The binder covered a largely helical surface of the regulatory protein RecX from Actinomycetota. Its heavy chain lay mainly against a patch of charged side chains and exposed leucine, while its light chain sat across another helix and reached toward the C-terminal region. All structures and binding effects described here came from computational prediction, and none was measured in a laboratory.

Target sequence: MSDDAYEAALRALHHRDRTELEIEEQLRARGFSDDDCSRALETLRRTGLVDDERFARSRASSLSERGAGNTLIRARLAEAGVASDLVDGALDAVEEEVARARRIVERRGASPKTARYLYGKGFSDEAIRTVIAEDDSGELG

Starting antibody Fv: VH: QVQLQQSRAELARPGASVKMSCKASGYLFTRFQMQWVKQRPGQALEWIGYIEPRSGKTKNNQKFKDKATLTADKSSSTAYMQLSSLTSDDSAVYYCARSRGYFDYWGQGTTLTVSS VL: DIVLTQSPAILSVTPGDSVSLSCRASQSVSSHLHWYQQRSHESPRLLITYALFPASGIPSRFSGNGSGTDFTLNINSVETEDFGMYFCQQELRYPYTFGGGTKLEIK

Binder residues carry the prefix H: (heavy chain) or L: (light chain), and target residues have none. Numbering runs sequentially along each chain rather than following an antibody scheme. Each variant was built on and compared with the current lead, at first the starting design.

## Variant 1: L:Tyr50

The first edit was L:tyrosine 50 to glutamine, in CDR-L2, where the ring rested against Arg74 and Ala75. Computed binding went down sharply. The complex could no longer be modelled reliably, perhaps because a flexible amide could not replace the broad face of a ring against this helix.

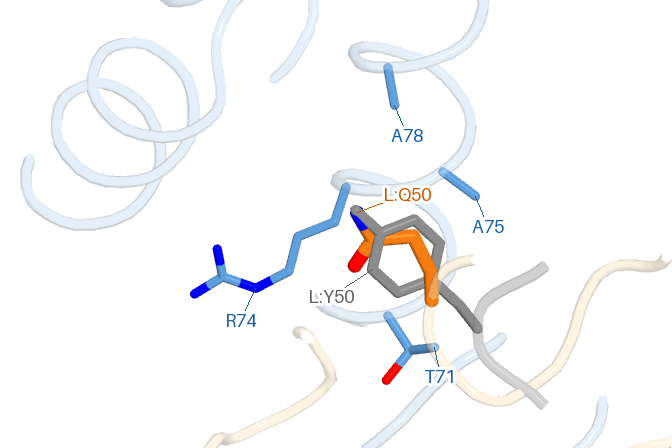
L:tyrosine 50 to glutamine, with the old side chain gray, the new one orange, and target residues Thr71, Arg74, Ala75 and Ala78 blue. Dashes in these pictures mark polar contacts in a single prediction; only those that persist from model to model count as bonds in the text.

## Variant 2: L:Phe53

In the same loop, L:phenylalanine 53 to leucine replaced a ring that covered Thr71, Leu72 and Ala75. The variant was predicted to bind much more weakly. No dependable placement emerged. Since leucine is also hydrophobic, the ring's size and flat shape probably mattered.

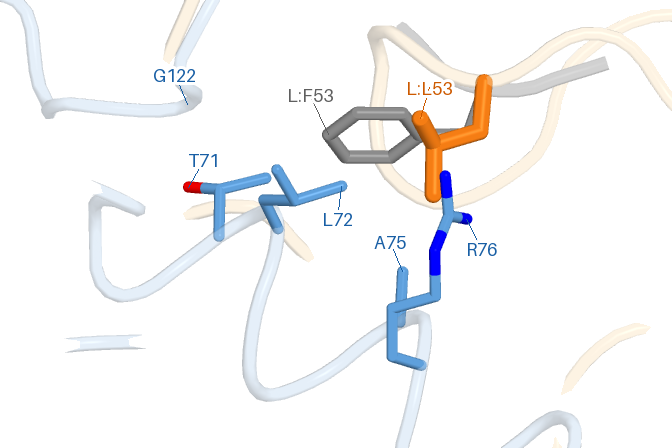
L:phenylalanine 53 to leucine, beside Thr71, Leu72 and Ala75.

## Variant 3: L:Tyr50 and L:Leu52

L:tyrosine 50 to lysine was paired with L:leucine 52 to valine. The tyrosine had touched Arg74 and Ala75, and the leucine Tyr119. A large predicted loss followed, leaving the binder's position uncertain. Trading a ring for a positive charge near Arg74 was a plausible cause, though the shorter valine may have contributed.

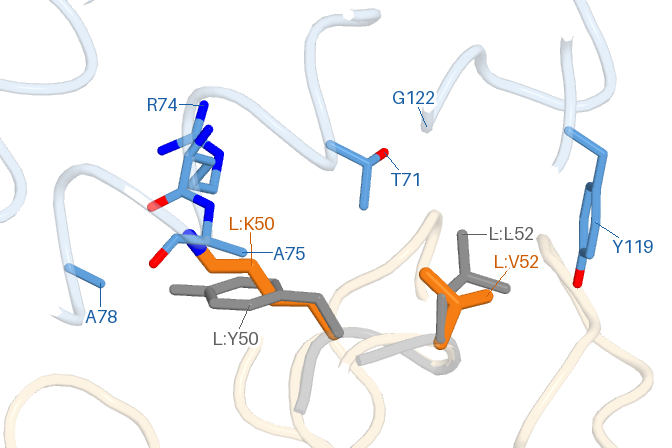
L:tyrosine 50 to lysine and L:leucine 52 to valine, overlaid on the earlier pose near Arg74, Ala75 and Tyr119.

## Variant 4: L:Phe53

L:phenylalanine 53 to glutamate altered the residue lying over Thr71, Leu72 and Ala75. The modelled interface deteriorated badly, and no clear arrangement remained. Burying a carboxylate is costly, and these uncharged neighbours probably offered little in return.

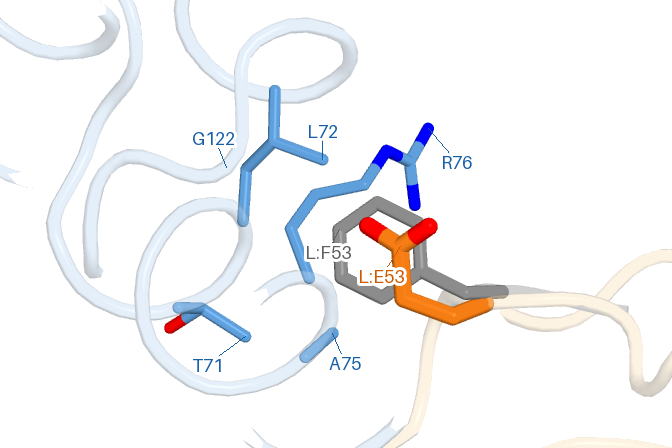
L:phenylalanine 53 to glutamate, overlaid on the earlier pose near Thr71, Leu72 and Ala75.

## Variant 5: H:Gly26

In CDR-H1, H:glycine 26 to valine added a side chain to a residue that grazed Arg28. Computed binding was essentially unchanged, and the edit was not kept. Valine also only grazed Arg28. Shifts elsewhere may have cancelled out: H:Arg31 paired with Glu24, H:Arg54 approached the like-charged Arg45, and L:Tyr50 replaced H:Tyr102 against Ala78.

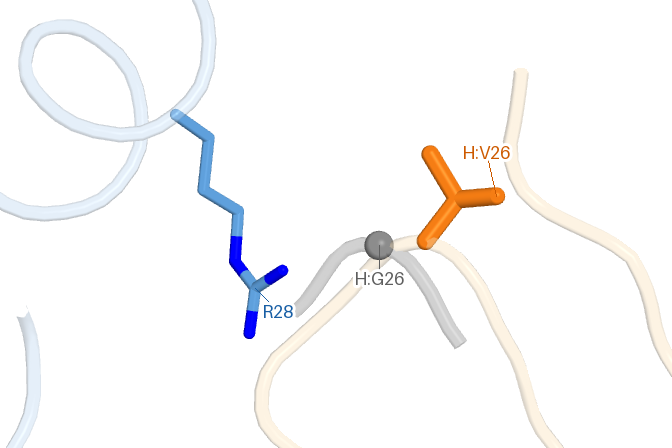
H:glycine 26 to valine, beside Arg28.

## Variant 6: H:Tyr27

H:tyrosine 27 to phenylalanine removed the hydroxyl from a residue in faint contact with Glu24 and Arg28. Predicted binding held steady, so the starting design remained the current lead. Phenylalanine made the same faint contacts, suggesting that the hydroxyl had contributed little.

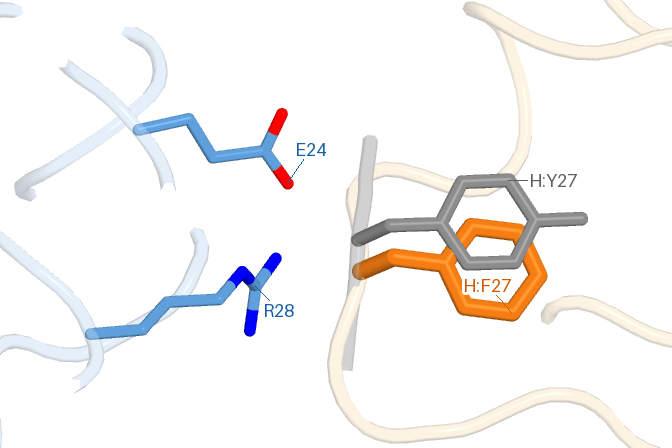
H:tyrosine 27 to phenylalanine, near Glu24 and Arg28.

## Variant 7: H:Leu28 and H:Tyr102

This variant combined H:leucine 28 to methionine with H:tyrosine 102 to alanine. The leucine had leaned on Glu24 and hydrogen-bonded to it through its backbone, while the CDR-H3 tyrosine had touched Ala78. Together the edits were predicted to weaken binding. The pose was too uncertain to show new contacts. Removing the ring may have left a gap, but this variant alone could not separate the edits.

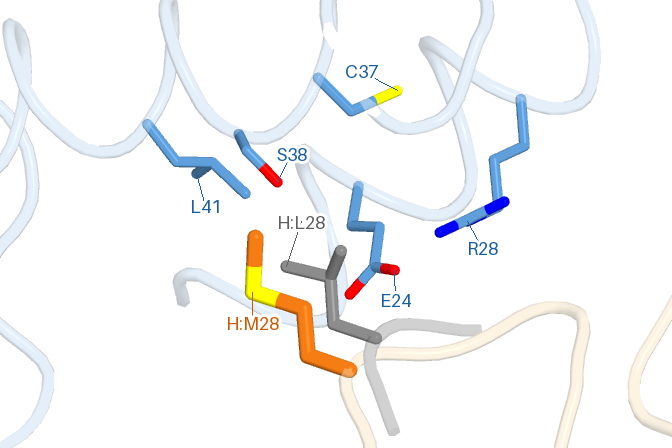
H:leucine 28 to methionine, near Glu24, Cys37, Ser38 and Leu41.

## Variant 8: H:Tyr27

H:tyrosine 27 to histidine put a smaller ring where tyrosine had brushed Glu24 and Arg28. Computed binding went up, and this variant became the current lead.

The backbone of H:His27 formed a hydrogen bond to Arg28. Nearby, H:Arg31 gained contact with Leu21 and a salt bridge to Glu24, although H:Arg54 came close to Arg45. Because the histidine bonded through its backbone, its side chain may have helped indirectly, by letting the loop settle against the target.

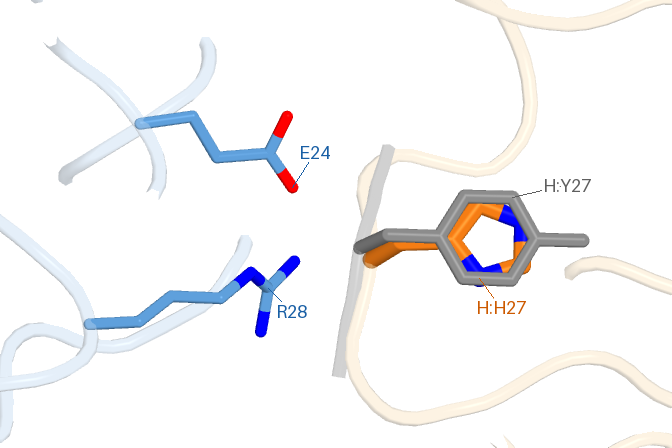
H:tyrosine 27 to histidine, near Glu24 and Arg28.

## Variant 9: L:His32

In CDR-L1, L:histidine 32 to asparagine replaced a ring lying against Arg74. The result was a predicted loss. Asparagine made no lasting contact, probably because it was too short to cover the arginine, and H:Arg31 also slipped away from Leu21.

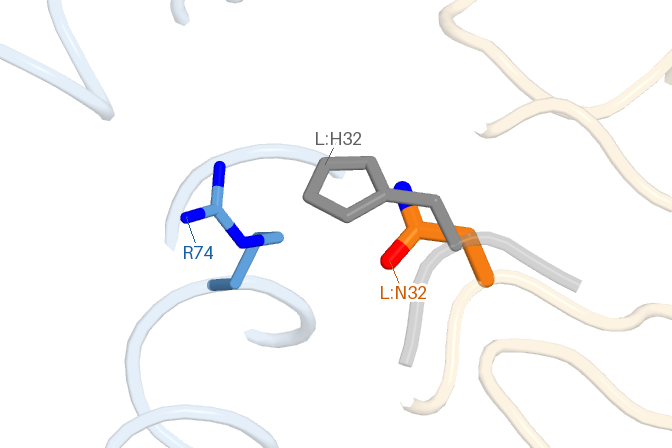
L:histidine 32 to asparagine, beside Arg74.

## Variant 10: H:Arg31 and H:Glu52

H:arginine 31 to tyrosine came with H:glutamate 52 to tyrosine. The arginine had lain against Glu20 and Leu21 and formed salt bridges with Glu20 and Glu24, whereas the glutamate had no consistent target partner. Computed binding fell steeply, and the binder could not be placed with confidence. The bulky rings may have crowded the site, but neither edit could be singled out.

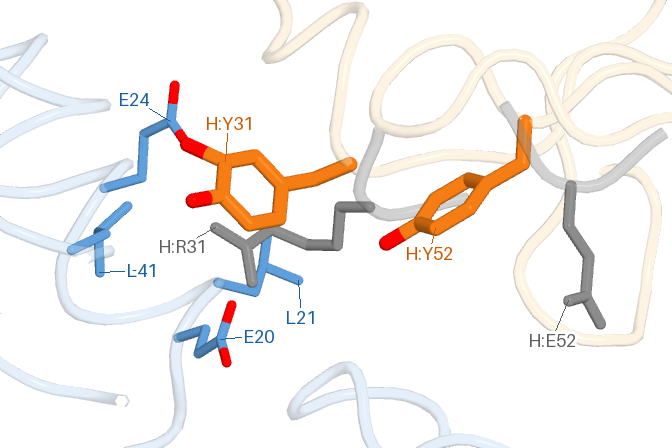
H:arginine 31 to tyrosine and H:glutamate 52 to tyrosine, near Glu20, Leu21 and Glu24.

## Variant 11: H:Leu28

H:leucine 28 to methionine now appeared alone, at the residue that held Glu24 through packing and a backbone hydrogen bond. Predicted binding stayed about level, and leucine was retained.

Methionine preserved those contacts and reached Cys37, Ser38 and Leu41. Elsewhere, H:Arg54 moved away from Arg45 and L:Ser67 lost a hydrogen bond to Asp125. Wider contact thus brought no net benefit. The result also pointed to H:tyrosine 102 to alanine as the likelier problem in variant 7.

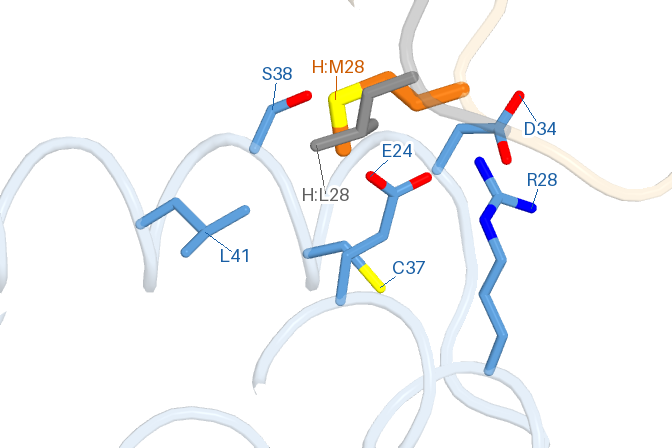
H:leucine 28 to methionine, with Glu24, Asp34, Cys37, Ser38 and Leu41.

## Variant 12: L:Ser31

L:serine 31 to glutamine lengthened a side chain that touched Thr71 and hydrogen-bonded to it. This variant was predicted to bind more weakly. Glutamine kept those interactions and reached Tyr119, but L:Tyr50 lost contact with Ala78. The extra length may have nudged the light chain out of its close fit on the helix.

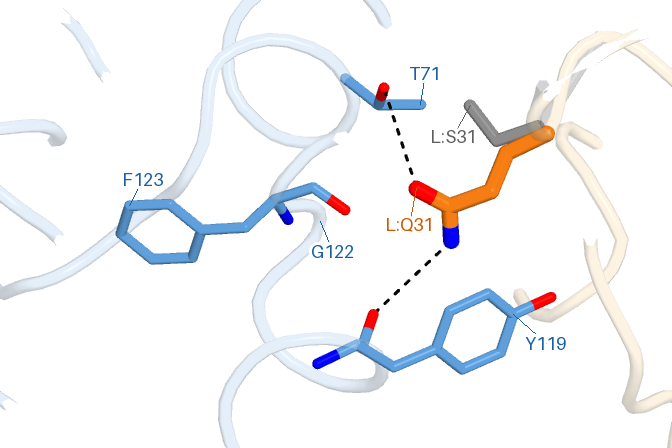
L:serine 31 to glutamine near Thr71 and Tyr119, with the old binder overlaid on the new pose.

## Variant 13: H:Arg31 and L:Phe53

H:arginine 31 to leucine was combined with L:phenylalanine 53 to tyrosine. The arginine had contacted Leu21 and paired with Glu20 and Glu24, while the phenylalanine had covered Thr71, Leu72 and Ala75. The modelled interface improved, and both edits joined H:His27 in the current lead.

H:Leu31 gave up the salt bridges but nestled against Glu20 and Glu24. L:Tyr53 kept the ring contacts and added a hydrogen bond to the Leu72 backbone. In addition, H:Arg54 formed a salt bridge with Glu20, the H:Gly26 backbone bonded to Arg28, and L:Leu52 met Thr71. Leucine may have suited the glutamates' hydrocarbon stems while freeing Glu20 for another partner, but the credit belonged to the pair.

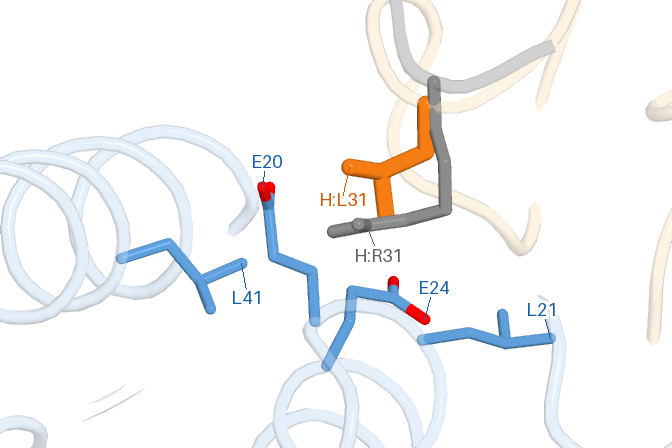
H:arginine 31 to leucine, near Glu20, Leu21 and Glu24.

## Variant 14: L:Tyr53

L:tyrosine 53 to leucine replaced the ring that spanned Thr71, Leu72 and Ala75 and bonded to the Leu72 backbone. Computed binding went down.

Leucine reached only Ala75. L:Tyr50 lost Ala75, H:Tyr102 lost Ala78, and H:Gly26 lost its bond to Arg28. New hydrogen bonds from L:His32 to Asp88 and from L:Glu91 to Ser84 evidently did not compensate. As in variant 2, the site seemed to prefer an aromatic ring.

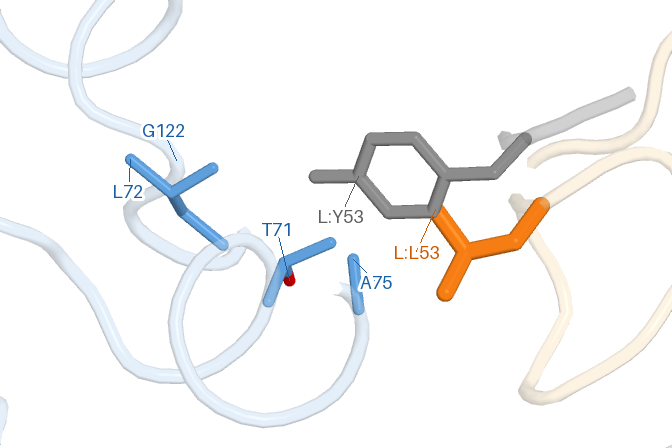
L:tyrosine 53 to leucine, beside Thr71, Leu72 and Ala75.

## Variant 15: H:Arg100

In CDR-H3, H:arginine 100 to tyrosine changed a residue that, in the current lead, only skimmed Leu21, Gly81, Val82 and Ser84. The edit was predicted to weaken binding greatly.

Tyrosine lay against Leu21 and Gly81, and its backbone bonded to that of Ser84. L:Ser31 gained a hydrogen bond to Thr71, while L:Tyr53 lost its bond to Leu72. These contacts did not explain so large a loss, although removing a positive charge facing an acidic target may have mattered.

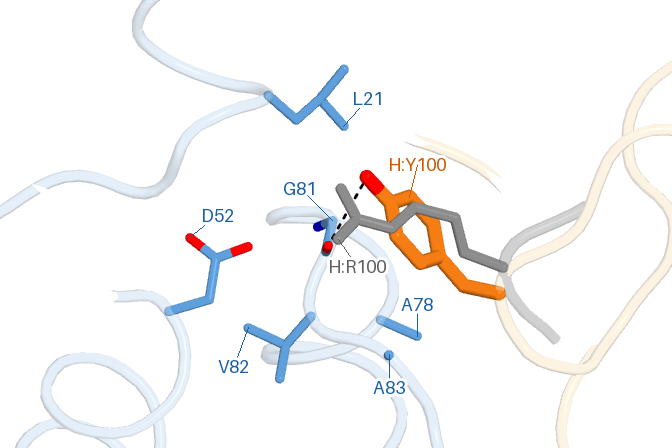
H:arginine 100 to tyrosine, near Leu21, Asp52, Gly81 and Val82.

## Variant 16: L:Glu91

In CDR-L3, L:glutamate 91 to isoleucine replaced an acidic residue in marginal contact with Ser84. The variant was predicted to bind more tightly and became the current lead.

Isoleucine had no stable target contact of its own, but H:Arg100 settled against Ala83, and L:Ser31 hydrogen-bonded to Thr71 and Arg74. The benefit therefore looked indirect, perhaps arising from less negative charge near an acidic surface or from better support of the neighbouring loops.

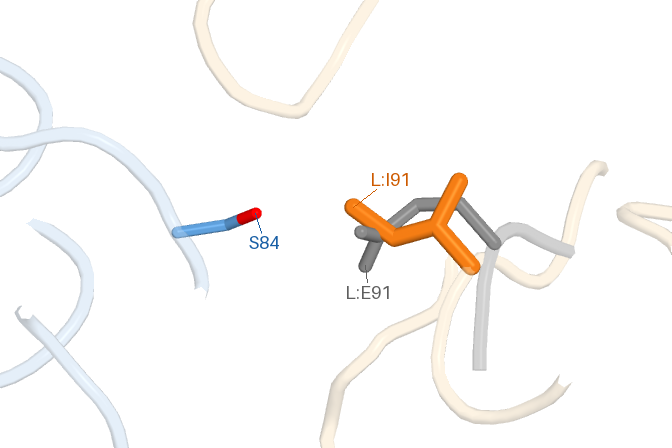
L:glutamate 91 to isoleucine, beside Ser84.

## Variant 17: H:Leu28 and H:Leu31

H:leucine 28 to methionine was paired with H:leucine 31 to arginine. H:Leu28 had touched Glu24, Asp34 and Ser38, and H:Leu31 had covered Glu20, Leu21 and Glu24. The outcome was a large predicted loss, and neither edit was kept.

Methionine held Glu24 and again reached Cys37, Ser38 and Leu41. Arginine paired with Glu20 but sat near the positive Arg45. H:Arg100 gained a bond to the Glu79 backbone but lost a salt bridge with Asp52, while H:Arg54 lost Glu20 and H:Gly26 lost Arg28. Since methionine alone had been neutral in an earlier lead, arginine was the likelier cause.

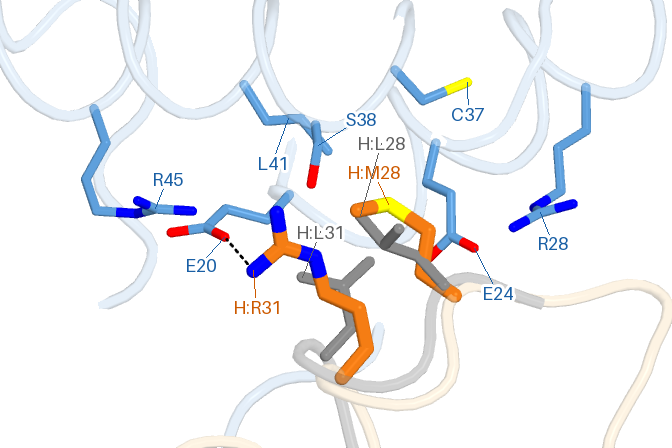
H:leucine 28 to methionine and H:leucine 31 to arginine, near Glu20, Glu24, Leu41 and Arg45.

## The resulting design

Variant 16 was the best design overall and was predicted to bind much more tightly than the start. It carried H:tyrosine 27 to histidine, H:arginine 31 to leucine, L:phenylalanine 53 to tyrosine and L:glutamate 91 to isoleucine.

Final sequences: VH: QVQLQQSRAELARPGASVKMSCKASGHLFTLFQMQWVKQRPGQALEWIGYIEPRSGKTKNNQKFKDKATLTADKSSSTAYMQLSSLTSDDSAVYYCARSRGYFDYWGQGTTLTVSS VL: DIVLTQSPAILSVTPGDSVSLSCRASQSVSSHLHWYQQRSHESPRLLITYALYPASGIPSRFSGNGSGTDFTLNINSVETEDFGMYFCQQILRYPYTFGGGTKLEIK

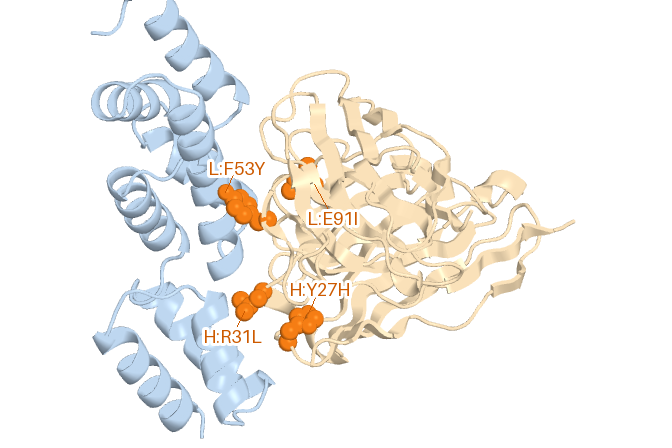
The whole final complex, with the target pale blue, the binder pale orange, and side chains that differ from the start shown as orange spheres.

## What the predictions favored

Against the helix running through Thr71 to Ala78, the predictions favored rings: L:Tyr50, an aromatic residue such as L:Tyr53, L:His32 beside Arg74, and probably H:Tyr102 over Ala78. Every variant that replaced one of these with a non-aromatic side chain lost computed binding, even when the replacement was hydrophobic. Next to Thr71, the small polar L:Ser31 was preferred to glutamine.

Around Glu20, Leu21 and Glu24, they favored hydrophobic packing from H:Leu28 and H:Leu31, alongside the unedited H:Phe32. Histidine was preferred at H:27, in a loop whose backbone bonded to Glu24 and Arg28. Charge appeared useful where it found a partner, as H:Arg54 did with Glu20 and H:Arg100 with Asp52 in the final model, while nonpolar isoleucine was preferred to glutamate at L:91.

The predictions argued against stripping rings from the helix, exchanging H:Arg100 for tyrosine, placing tyrosines at H:31 and H:52 together, and probably returning arginine to H:31 near Arg45. Reaching more target residues was not enough in itself, so an edit was best judged by its effect on the whole modelled interface.